# Mutating an antibody Fv against a Pseudoramibacter FeoA domain protein

The target, a FeoA domain protein from Pseudoramibacter: MWCFAAPSDAARCQIKRRSAHEKWKEEREEDMPLSLADLNTEYQIKFIRGKDEVIKHMNDLGFVLGATVKPIQKLGGNLIVQIKESRVAIDKSMADKIIV

The starting heavy and light variable domains: VH: QVQLQQSDAELVKPGASVKISCKASGYTLTSQLFHWAKQKPEQGLEWIGYIESVFGITKYNEKFKGKATLTADKSSSTAYMQLNSLTSEDSAVYFCKRLDLEHWGQGTTLTVSS VL: DIQMTQSPASLSVSVGETVTITCRASENIDDTLAWYQQKQGKSPQLLVYATDNLEDGVPSRFSGSGSGTQYSLKINSLQSEDFGSYYCQHSYLMVLTFGGGTRLEIK

Modelled complex:
């Protein structure tokens, strides 16, 4: 039991005693493509992967860094997303590039 | 449930132009994106391009640049394809699809005959 | 641009046989592969999307598989209503490309 060697070790023990749920949640939130995000849940866009043309297309539709996005429905490999007050459809390959 | 309704079959002379429509009925999206495809009799499918209804963003298969012009009307949920300088090679069935749907429209048959 | 090579171009098979149709992409298409069935005079009907997801109402004898550049559609225990043409299609980065098609004829 190496957590109890000293008071400073008690502080590190507290850090190491973070629940598996808290660690799992943090890892889940770091890099998640929009295609895997939960429906009817709001996320903020962290970045968009891809060539400049793809990024420009997404930006024109309102998918910009820091924007709030909410997946609404999956239809035939496509995703309906609410971005601001707009609802738009994107395919899986585009949703994979949007990181939330 | 959203349905796609394409305009009726067309019989036209070489050199003319034609405008085919594709109307989506049912739920609407703020931005609607329509794909178009061509199928010659007893042949395969060939992608023409897409049009996005809010900003008019298009992308064309290089083979169809200059032949096809894609437009859309957001308020009526209708996409249009104009085909110019028609020849017998343009005789085909043309299909449209809104990005979020599972299937293509019913098709519009174009016959170019002198 | 990404080429799609579909094979075979045609097949003549008996009811009850198992059929496999393949598509090869010239570049990785990130599982954006769909399979369509087309009856003569009809529009293409979706069978499988995103490589291996069966569209609602499609019989379980159809299945898709693959990744990267190679994809397959398998039809187990072929039925007489399965005749027609089959097409693969990628939708990678909003560009669509169709395979050349496979005409399936039932003996």
């Amino acid at each position: 039991m190496w957590c109890f060697a000293a008071p400073s070790d008690a502080a590190r023990c507290q850090i190491k005693r973070r629940s598996a749920h808290e660690k799992w949640k943090e890892e889940r939130e770091e890099d998640m493509p929009l295609s895997l995000a939960d429906l009817n849940t709001e996320y903020q866009i962290k970045f968009i992967r891809g060539k400049d043309e793809v990024i420009k297309h997404m930006n024109d539709l309102g998918f910009v860094l820091g924007a709030t996005v909410k997946p609404i429905q999956k239809l035939g490999g496509n995703l309906i997303v609410q971005i601001k007050e707009s609802r738009v459809a994107i395919d899986k390959s585009m949703a994979d590039k949007i990181i939330v | 449930q959203v349905q796609l309704q394409q305009s009726d079959a067309e019989l036209v002379k070489p050199g003319a132009s034609v405008k085919i429509s594709c109307k989506a009925s049912g739920y609407t999206l703020t931005s609607q994106l329509f794909h178009w495809a061509k199928q010659k009799p007893e042949q395969g499918l060939e992608w023409i391009g897409y049009i996005e209804s809010v900003f008019g963003i298009t992308k064309y298969n290089e083979k169809f640049k200059g032949k096809a012009t894609l437009t859309a009307d957001k308020s009526s949920s209708t996409a249009y394809m104009q085909l110019n300088s028609l020849t017998s090679e343009d005789s085909a069935v043309y299909f449209c699809k809104r990005l979020d749907l599972e299937h293509w429209g019913q098709g519009t048959t174009l016959t170019v005959s002198s | 641009d990404i080429q799609m090579t579909q094979s075979p171009a045609s097949l003549s098979v008996s009811v009850g046989e198992t059929v496999t149709i393949t598509c090869r992409a010239s570049e990785n298409i990130d599982d954006t592969l769909a399979w369509y069935q087309q009856k003569q005079g009809k529009s293409p009907q979706l069978l499988v999307y995103a490589t291996d997801n069966l569209e609602d109402g499609v019989p379980s004898r159809f299945s898709g598989s693959g990744s990267g550049t190679q994809y397959s559609l398998k039809i187990n225990s072929l039925q007489s209503e399965d005749f027609g043409s089959y097409y693969c299609q990628h939708s990678y980065l909003m560009v669509l490309t169709f395979g050349g098609g496979t005409r399936l004829e039932i003996k």

The site combined target strands around I80 and S86 to I90, a loop at G76 and G77, and helical stretches around H57 and S93. Numbering runs sequentially along each chain, and antibody residues are labelled heavy or light. All structures and outcomes here were computed, with no assay behind them. Each trial was compared with the reference, the best design up to that point.

## 1. Heavy L99I

With heavy L99I, predicted binding held steady. This CDR-H3 leucine had rested against target N78, A89 and I90. Isoleucine lost that packing but kept the backbone hydrogen bond to N78, suggesting that the main chain mattered more here. The reference stayed.

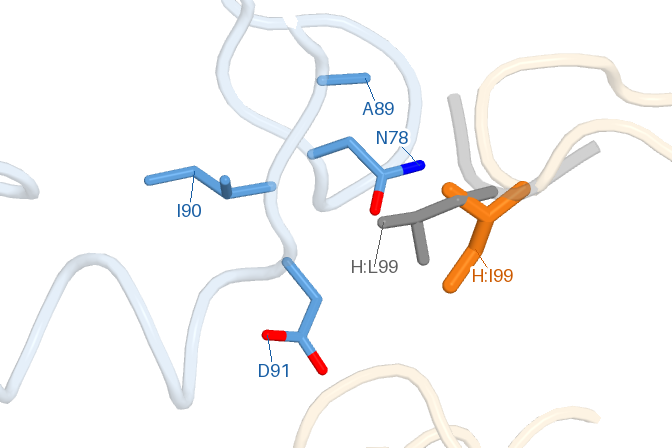
Heavy L99I near target N78, A89, I90 and D91, with the old side chain gray, the new one orange and target residues blue. These views use one predicted model apiece and draw its polar contacts as dashes; the description keeps to bonds found in a majority of the models.

## 2. Heavy L33K + heavy K97Y + light T32Q

The heavy L33K + heavy K97Y + light T32Q variant was predicted to bind more weakly than the reference. Only light T32, in CDR-L1, had made a steady contact, with target S93. The variant could not be placed reliably, and no single mutation could be blamed.

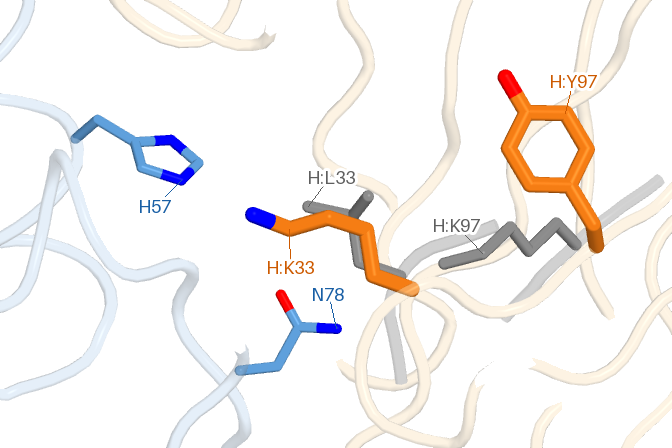
Heavy L33K + heavy K97Y laid onto the earlier pose, with target H57 and N78.

## 3. Light D30L

When light D30L was introduced, modelled binding declined. This CDR-L1 aspartate sat near target D96, so removing its charge might have relieved repulsion. Instead the pose became uncertain, which the old contact did not explain.

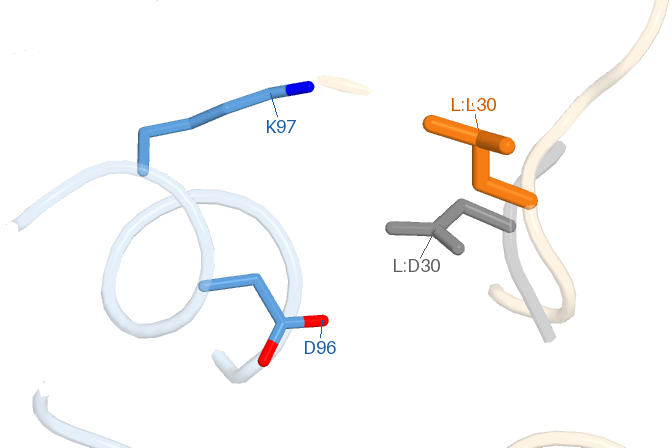
Light D30L with target D96 and K97.

## 4. Heavy Y50F + heavy D100F + light Y49E

Heavy Y50F + heavy D100F + light Y49E lowered predicted binding. Heavy Y50 had touched target H57, heavy D100 had touched A89, and light Y49 had covered G76 and G77. Polarity changed at all these positions together, and with no dependable pose the cause stayed open.

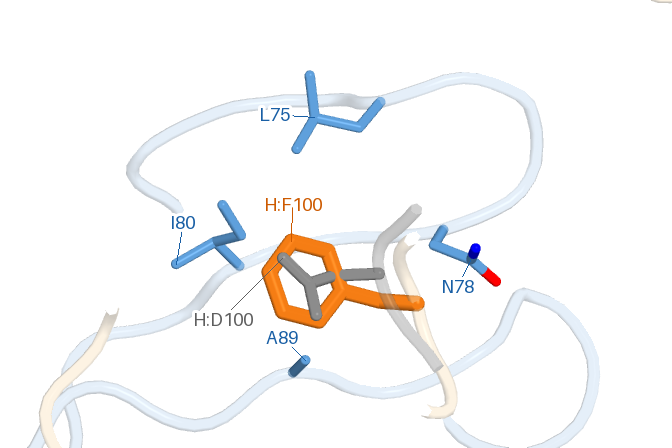
Heavy D100F with target L75, N78, I80 and A89.

## 5. Heavy T30V + light Y49F + light M94Y

For heavy T30V + light Y49F + light M94Y, computed binding was weaker than the reference's. Heavy T30 had hydrogen bonded to the target R87 backbone, and light M94 had lain against target D91 and M94. Two hydroxyls were removed and a flexible methionine became a rigid ring. Any of these could have unsettled the complex, which had no trustworthy pose.

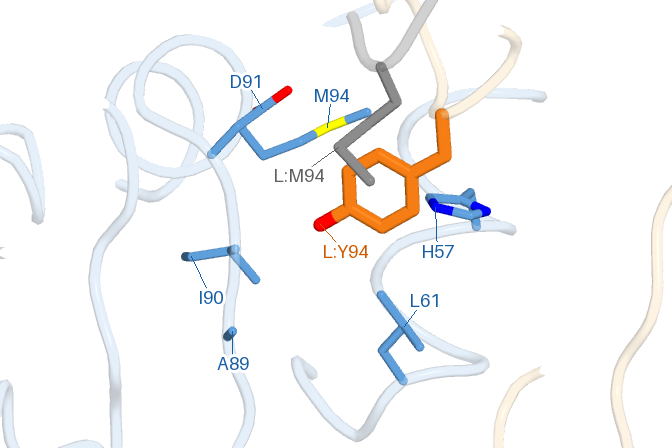
Light M94Y with target H57, L61, A89, I90, D91 and M94.

## 6. Heavy L33R

Introducing heavy L33R reduced expected binding. The CDR-H1 leucine had no steady target contact, yet arginine left the pose in doubt. Together with the lysine in trial 2, this hinted that a long, positive side chain fitted poorly here.

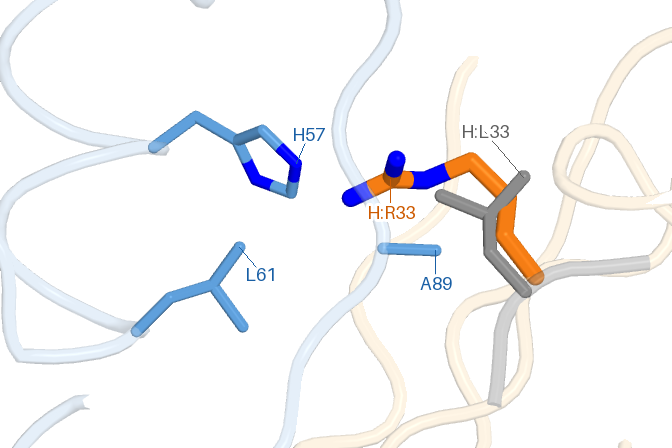
Heavy L33R with target H57, L61 and A89.

## 7. Heavy Y27M

Heavy Y27M left predicted binding about level. The CDR-H1 tyrosine had only grazed target L75 and I80, and methionine still brushed I80. There was probably little to lose at this edge, and the reference stayed.

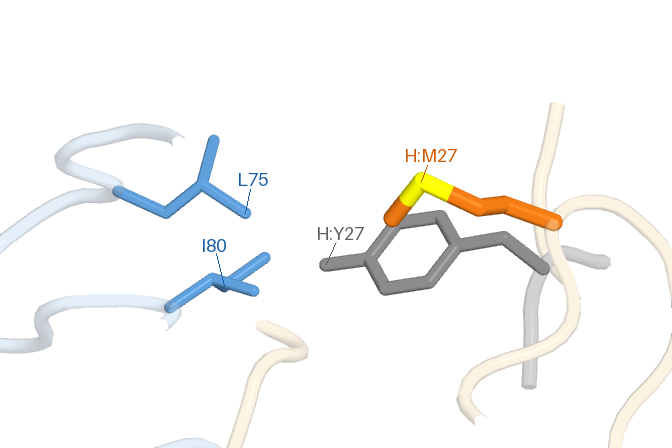
Heavy Y27M with target L75 and I80.

## 8. Light Y49M

The light Y49M variant had weaker modelled binding than the reference. This framework tyrosine had lain over target G76 and G77, and methionine gave no reliable pose. Glycines expose their backbone, which a flat tyrosine may cover better than a flexible chain.

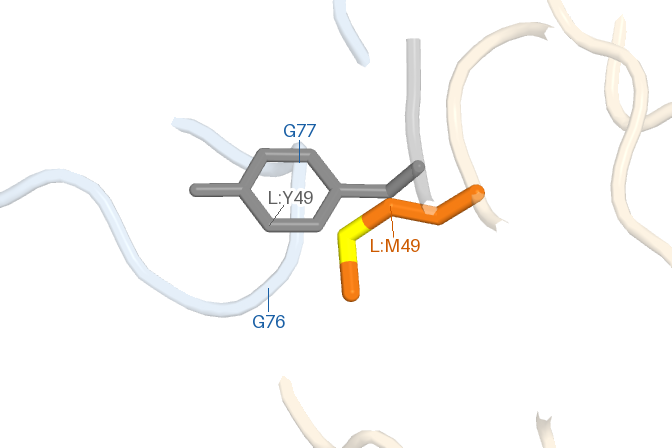
Light Y49M with target G76 and G77.

## 9. Light D30Y

When light D30Y went in, predicted binding fell. As with leucine, the charge near target D96 was gone and the pose was uncertain. Aspartate apparently offered something that larger, neutral residues could not. The starting design remained the reference.

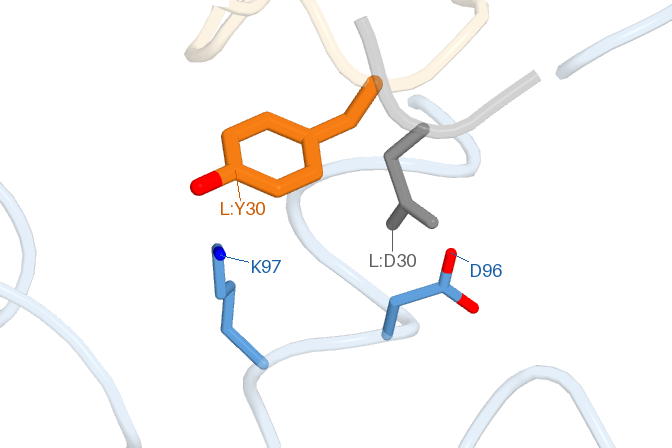
Light D30Y with target D96 and K97.

## 10. Heavy L29V

With heavy L29V, predicted binding rose. The shorter side chain lost its contact with target I80, and neighbouring CDR-H1 contacts shifted. Heavy T30 left target S86, the backbone pairing with R87 passed from heavy S31 to heavy Q32, and heavy S31 bonded to the A89 backbone. A smaller residue may have let the loop settle differently along the strand. This became the reference.

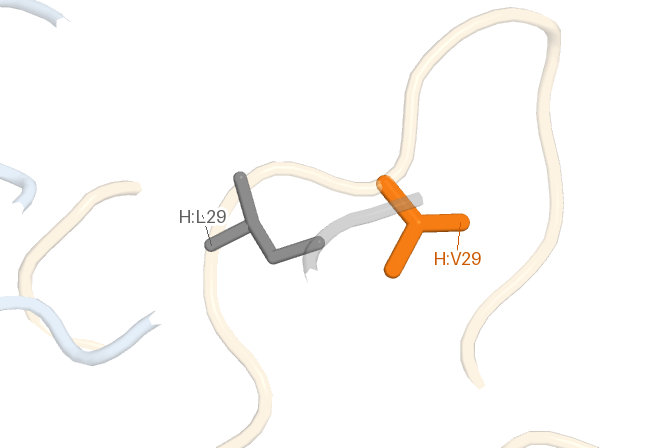
Heavy L29V, with the old binder laid onto the new pose and no target residue close enough to draw.

## 11. Light Y92E

The light Y92E variant was predicted to bind far more strongly than the reference. The CDR-L3 tyrosine had touched target S93 and made a backbone hydrogen bond to D91, whereas glutamate only skimmed both.

The gains appeared elsewhere. Light D30 formed a salt bridge with target K92, and light S91 met D91. Heavy S31 regained its pairing with R87 as the strand bonds gained in trial 10 disappeared. Removing the ring may have let the light chain seat better, and an acid plausibly suited the area near target K92. The mutation was carried forward.

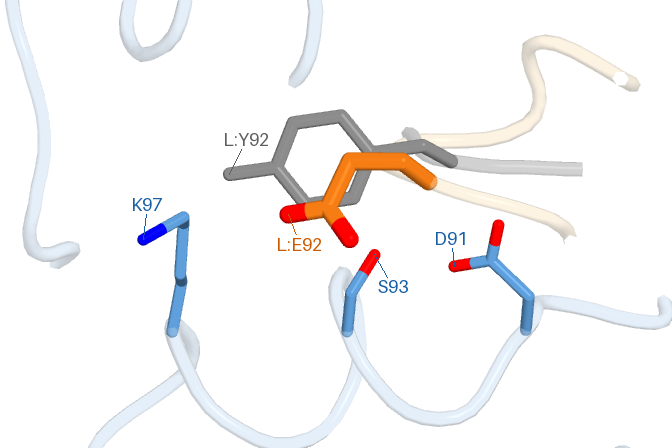
Light Y92E with target D91, S93 and K97.

## 12. Heavy L99T

When heavy L99T was introduced, computed binding barely moved. Leucine in this reference touched only target N78. Threonine kept that contact, reached A89 and made a backbone hydrogen bond to N78. The position again seemed tolerant, and leucine was retained.

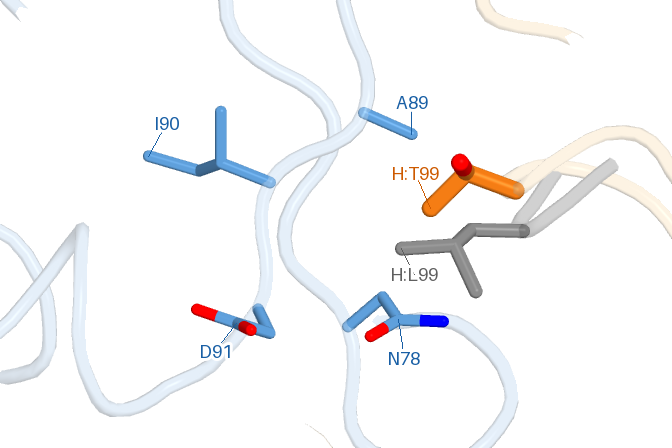
Heavy L99T with target N78, A89, I90 and D91.

## 13. Heavy Y50R

Heavy Y50R made predicted binding drop sharply. The CDR-H2 tyrosine had hydrogen bonded to target H57, which arginine hardly reached. A salt bridge between heavy K59 and target E53 and extra heavy L99 contacts did not compensate. Tyrosine's ring probably held its hydroxyl in place for the histidine.

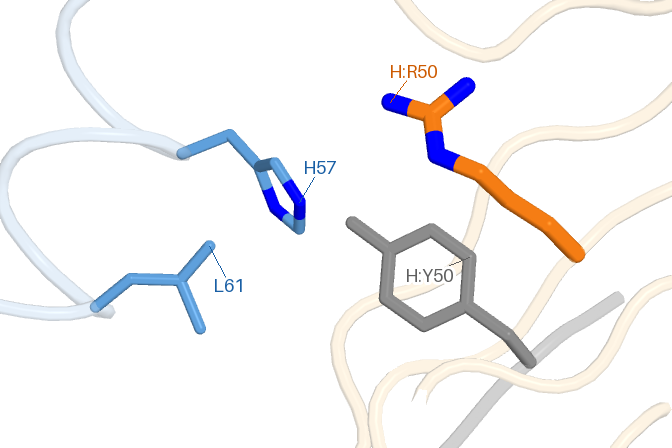
Heavy Y50R with target H57 and L61.

## 14. Light V95L

For light V95L, expected binding was below the reference's. The CDR-L3 valine had just brushed target D91, and leucine made no steady contact. Light L93 also lost its packing against target S93, although heavy L99 gained A89 and I90. The larger residue may have disturbed the light-chain loop.

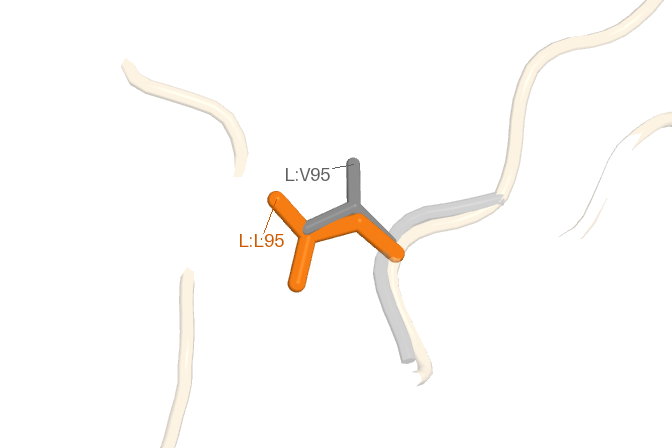
Light V95L, with the old binder laid onto the new pose and no target residue near enough to show.

## 15. Light T32D + light Y49T + light E92Q

When light T32D + light Y49T + light E92Q were introduced, modelled binding declined. All kept their partners: target K92, the glycine loop, and a faint touch on D91 and S93, respectively. Heavy L99 even gained contacts, so the contacts did not explain the loss. Removing the light Y49 ring or the light E92 charge could have contributed.

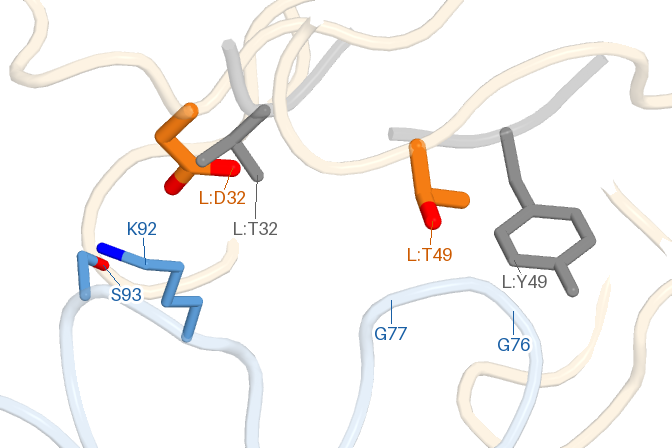
Light Y49T + light T32D with target G76, G77, K92 and S93.

## 16. Heavy K59P + heavy L99F + light E92D

Heavy K59P + heavy L99F + light E92D cut predicted binding steeply. Phenylalanine spread across target N78 and A89 to D91, aspartate hydrogen bonded to S93, and heavy F55 reached V88. However, proline gave up most of lysine's contact with target H57, and both the heavy Y50 bond to H57 and the heavy S31 pairing with R87 vanished. Proline may have distorted CDR-H2, though this was not isolated.

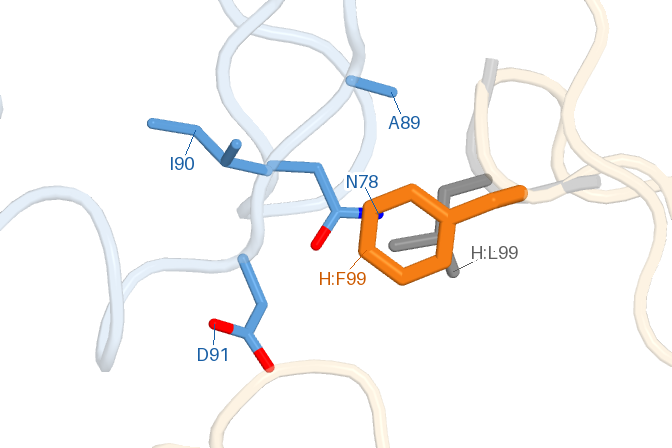
Heavy L99F with target N78, A89, I90 and D91.

## 17. Heavy S31T + heavy L33N + heavy E102H

The heavy S31T + heavy L33N + heavy E102H variant had stronger predicted binding than the reference. Threonine lost the backbone pairing with target R87 but still touched R87 and V88, and added I80. Asparagine gave up leucine's contact with V88 and only grazed A89. In CDR-H3, histidine met target G76 and hydrogen bonded to its backbone, where glutamate had made no steady contact.

Heavy V29, E52 and F55 also gained target I80, V88 and I83, respectively. Broader coverage of these hydrophobic residues was a plausible cause, but no mutation could be credited alone. All three were carried forward.

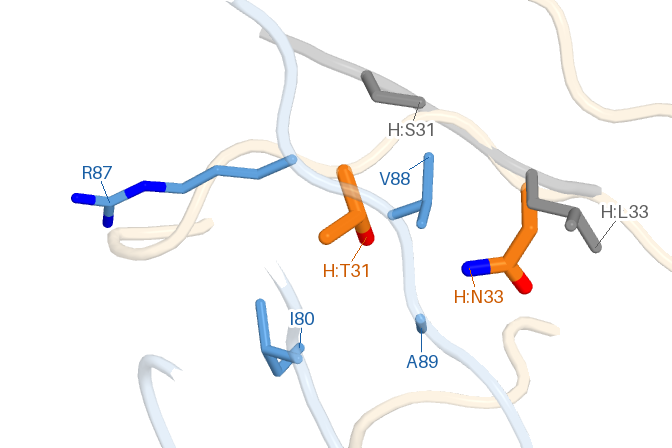
Heavy S31T + heavy L33N, with the old binder laid onto the new pose, beside target I80, R87, V88 and A89.

## 18. Heavy D100L

When heavy D100L was introduced, computed binding fell heavily. The CDR-H3 aspartate had sat against target I80 and A89, while leucine lay against N78, L79 and I80. Heavy V29 and T31 lost I80, and heavy E52 lost V88. Although the surface was hydrophobic, the bulkier residue may have displaced its neighbours.

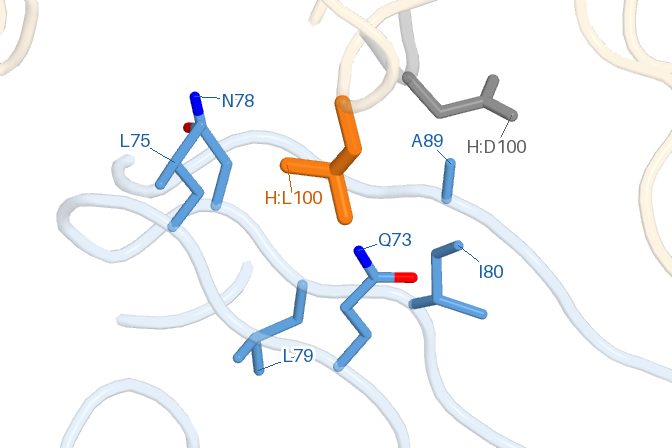
Heavy D100L with target Q73, L75, N78, L79, I80 and A89.

## What the target wants

The best design came from trial 17 and carried heavy L29V + S31T + L33N + E102H and light Y92E. It had a confidently modelled interface and far better predicted binding than the start.

Its sequences: VH: QVQLQQSDAELVKPGASVKISCKASGYTVTTQNFHWAKQKPEQGLEWIGYIESVFGITKYNEKFKGKATLTADKSSSTAYMQLNSLTSEDSAVYFCKRLDLHHWGQGTTLTVSS VL: DIQMTQSPASLSVSVGETVTITCRASENIDDTLAWYQQKQGKSPQLLVYATDNLEDGVPSRFSGSGSGTQYSLKINSLQSEDFGSYYCQHSELMVLTFGGGTRLEIK

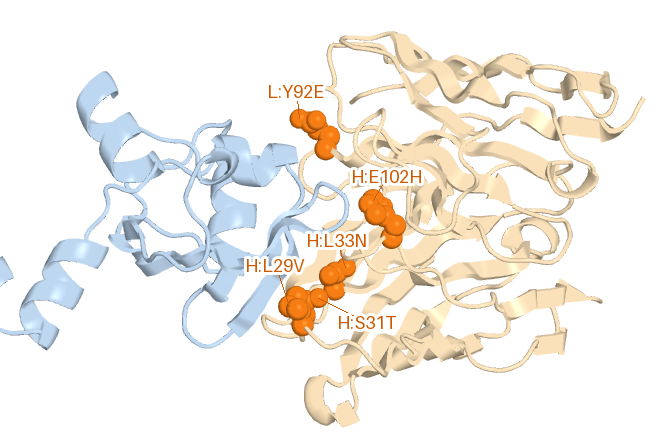
The whole final complex, with the target pale blue, the binder pale orange and side chains that differ from the start as orange spheres.

Along the target strands, the predictions favor compact residues: valine at heavy 29, threonine at heavy 31 and aspartate at heavy 100, all meeting I80. Heavy 99 tolerated isoleucine or threonine. At target H57 they favor heavy Y50 and its hydrogen bond, with heavy E52, F55 and I57 covering nearby L61. At the glycine loop they favor light Y49, joined in the best design by heavy H102.

Around target D91 to S93, they favor acids at light 30 and 92, with light D30 pairing with K92 and light S91, L93 and M94 holding D91 through hydrogen bonds.

The predictions argue against arginine at heavy 33 or 50, leucine at heavy 100 or light 95, methionine at light 49, and large neutral residues at light 30. They also favor judging each mutation across the whole interface, since both single-mutation improvements reduced the mutated residue's own contacts.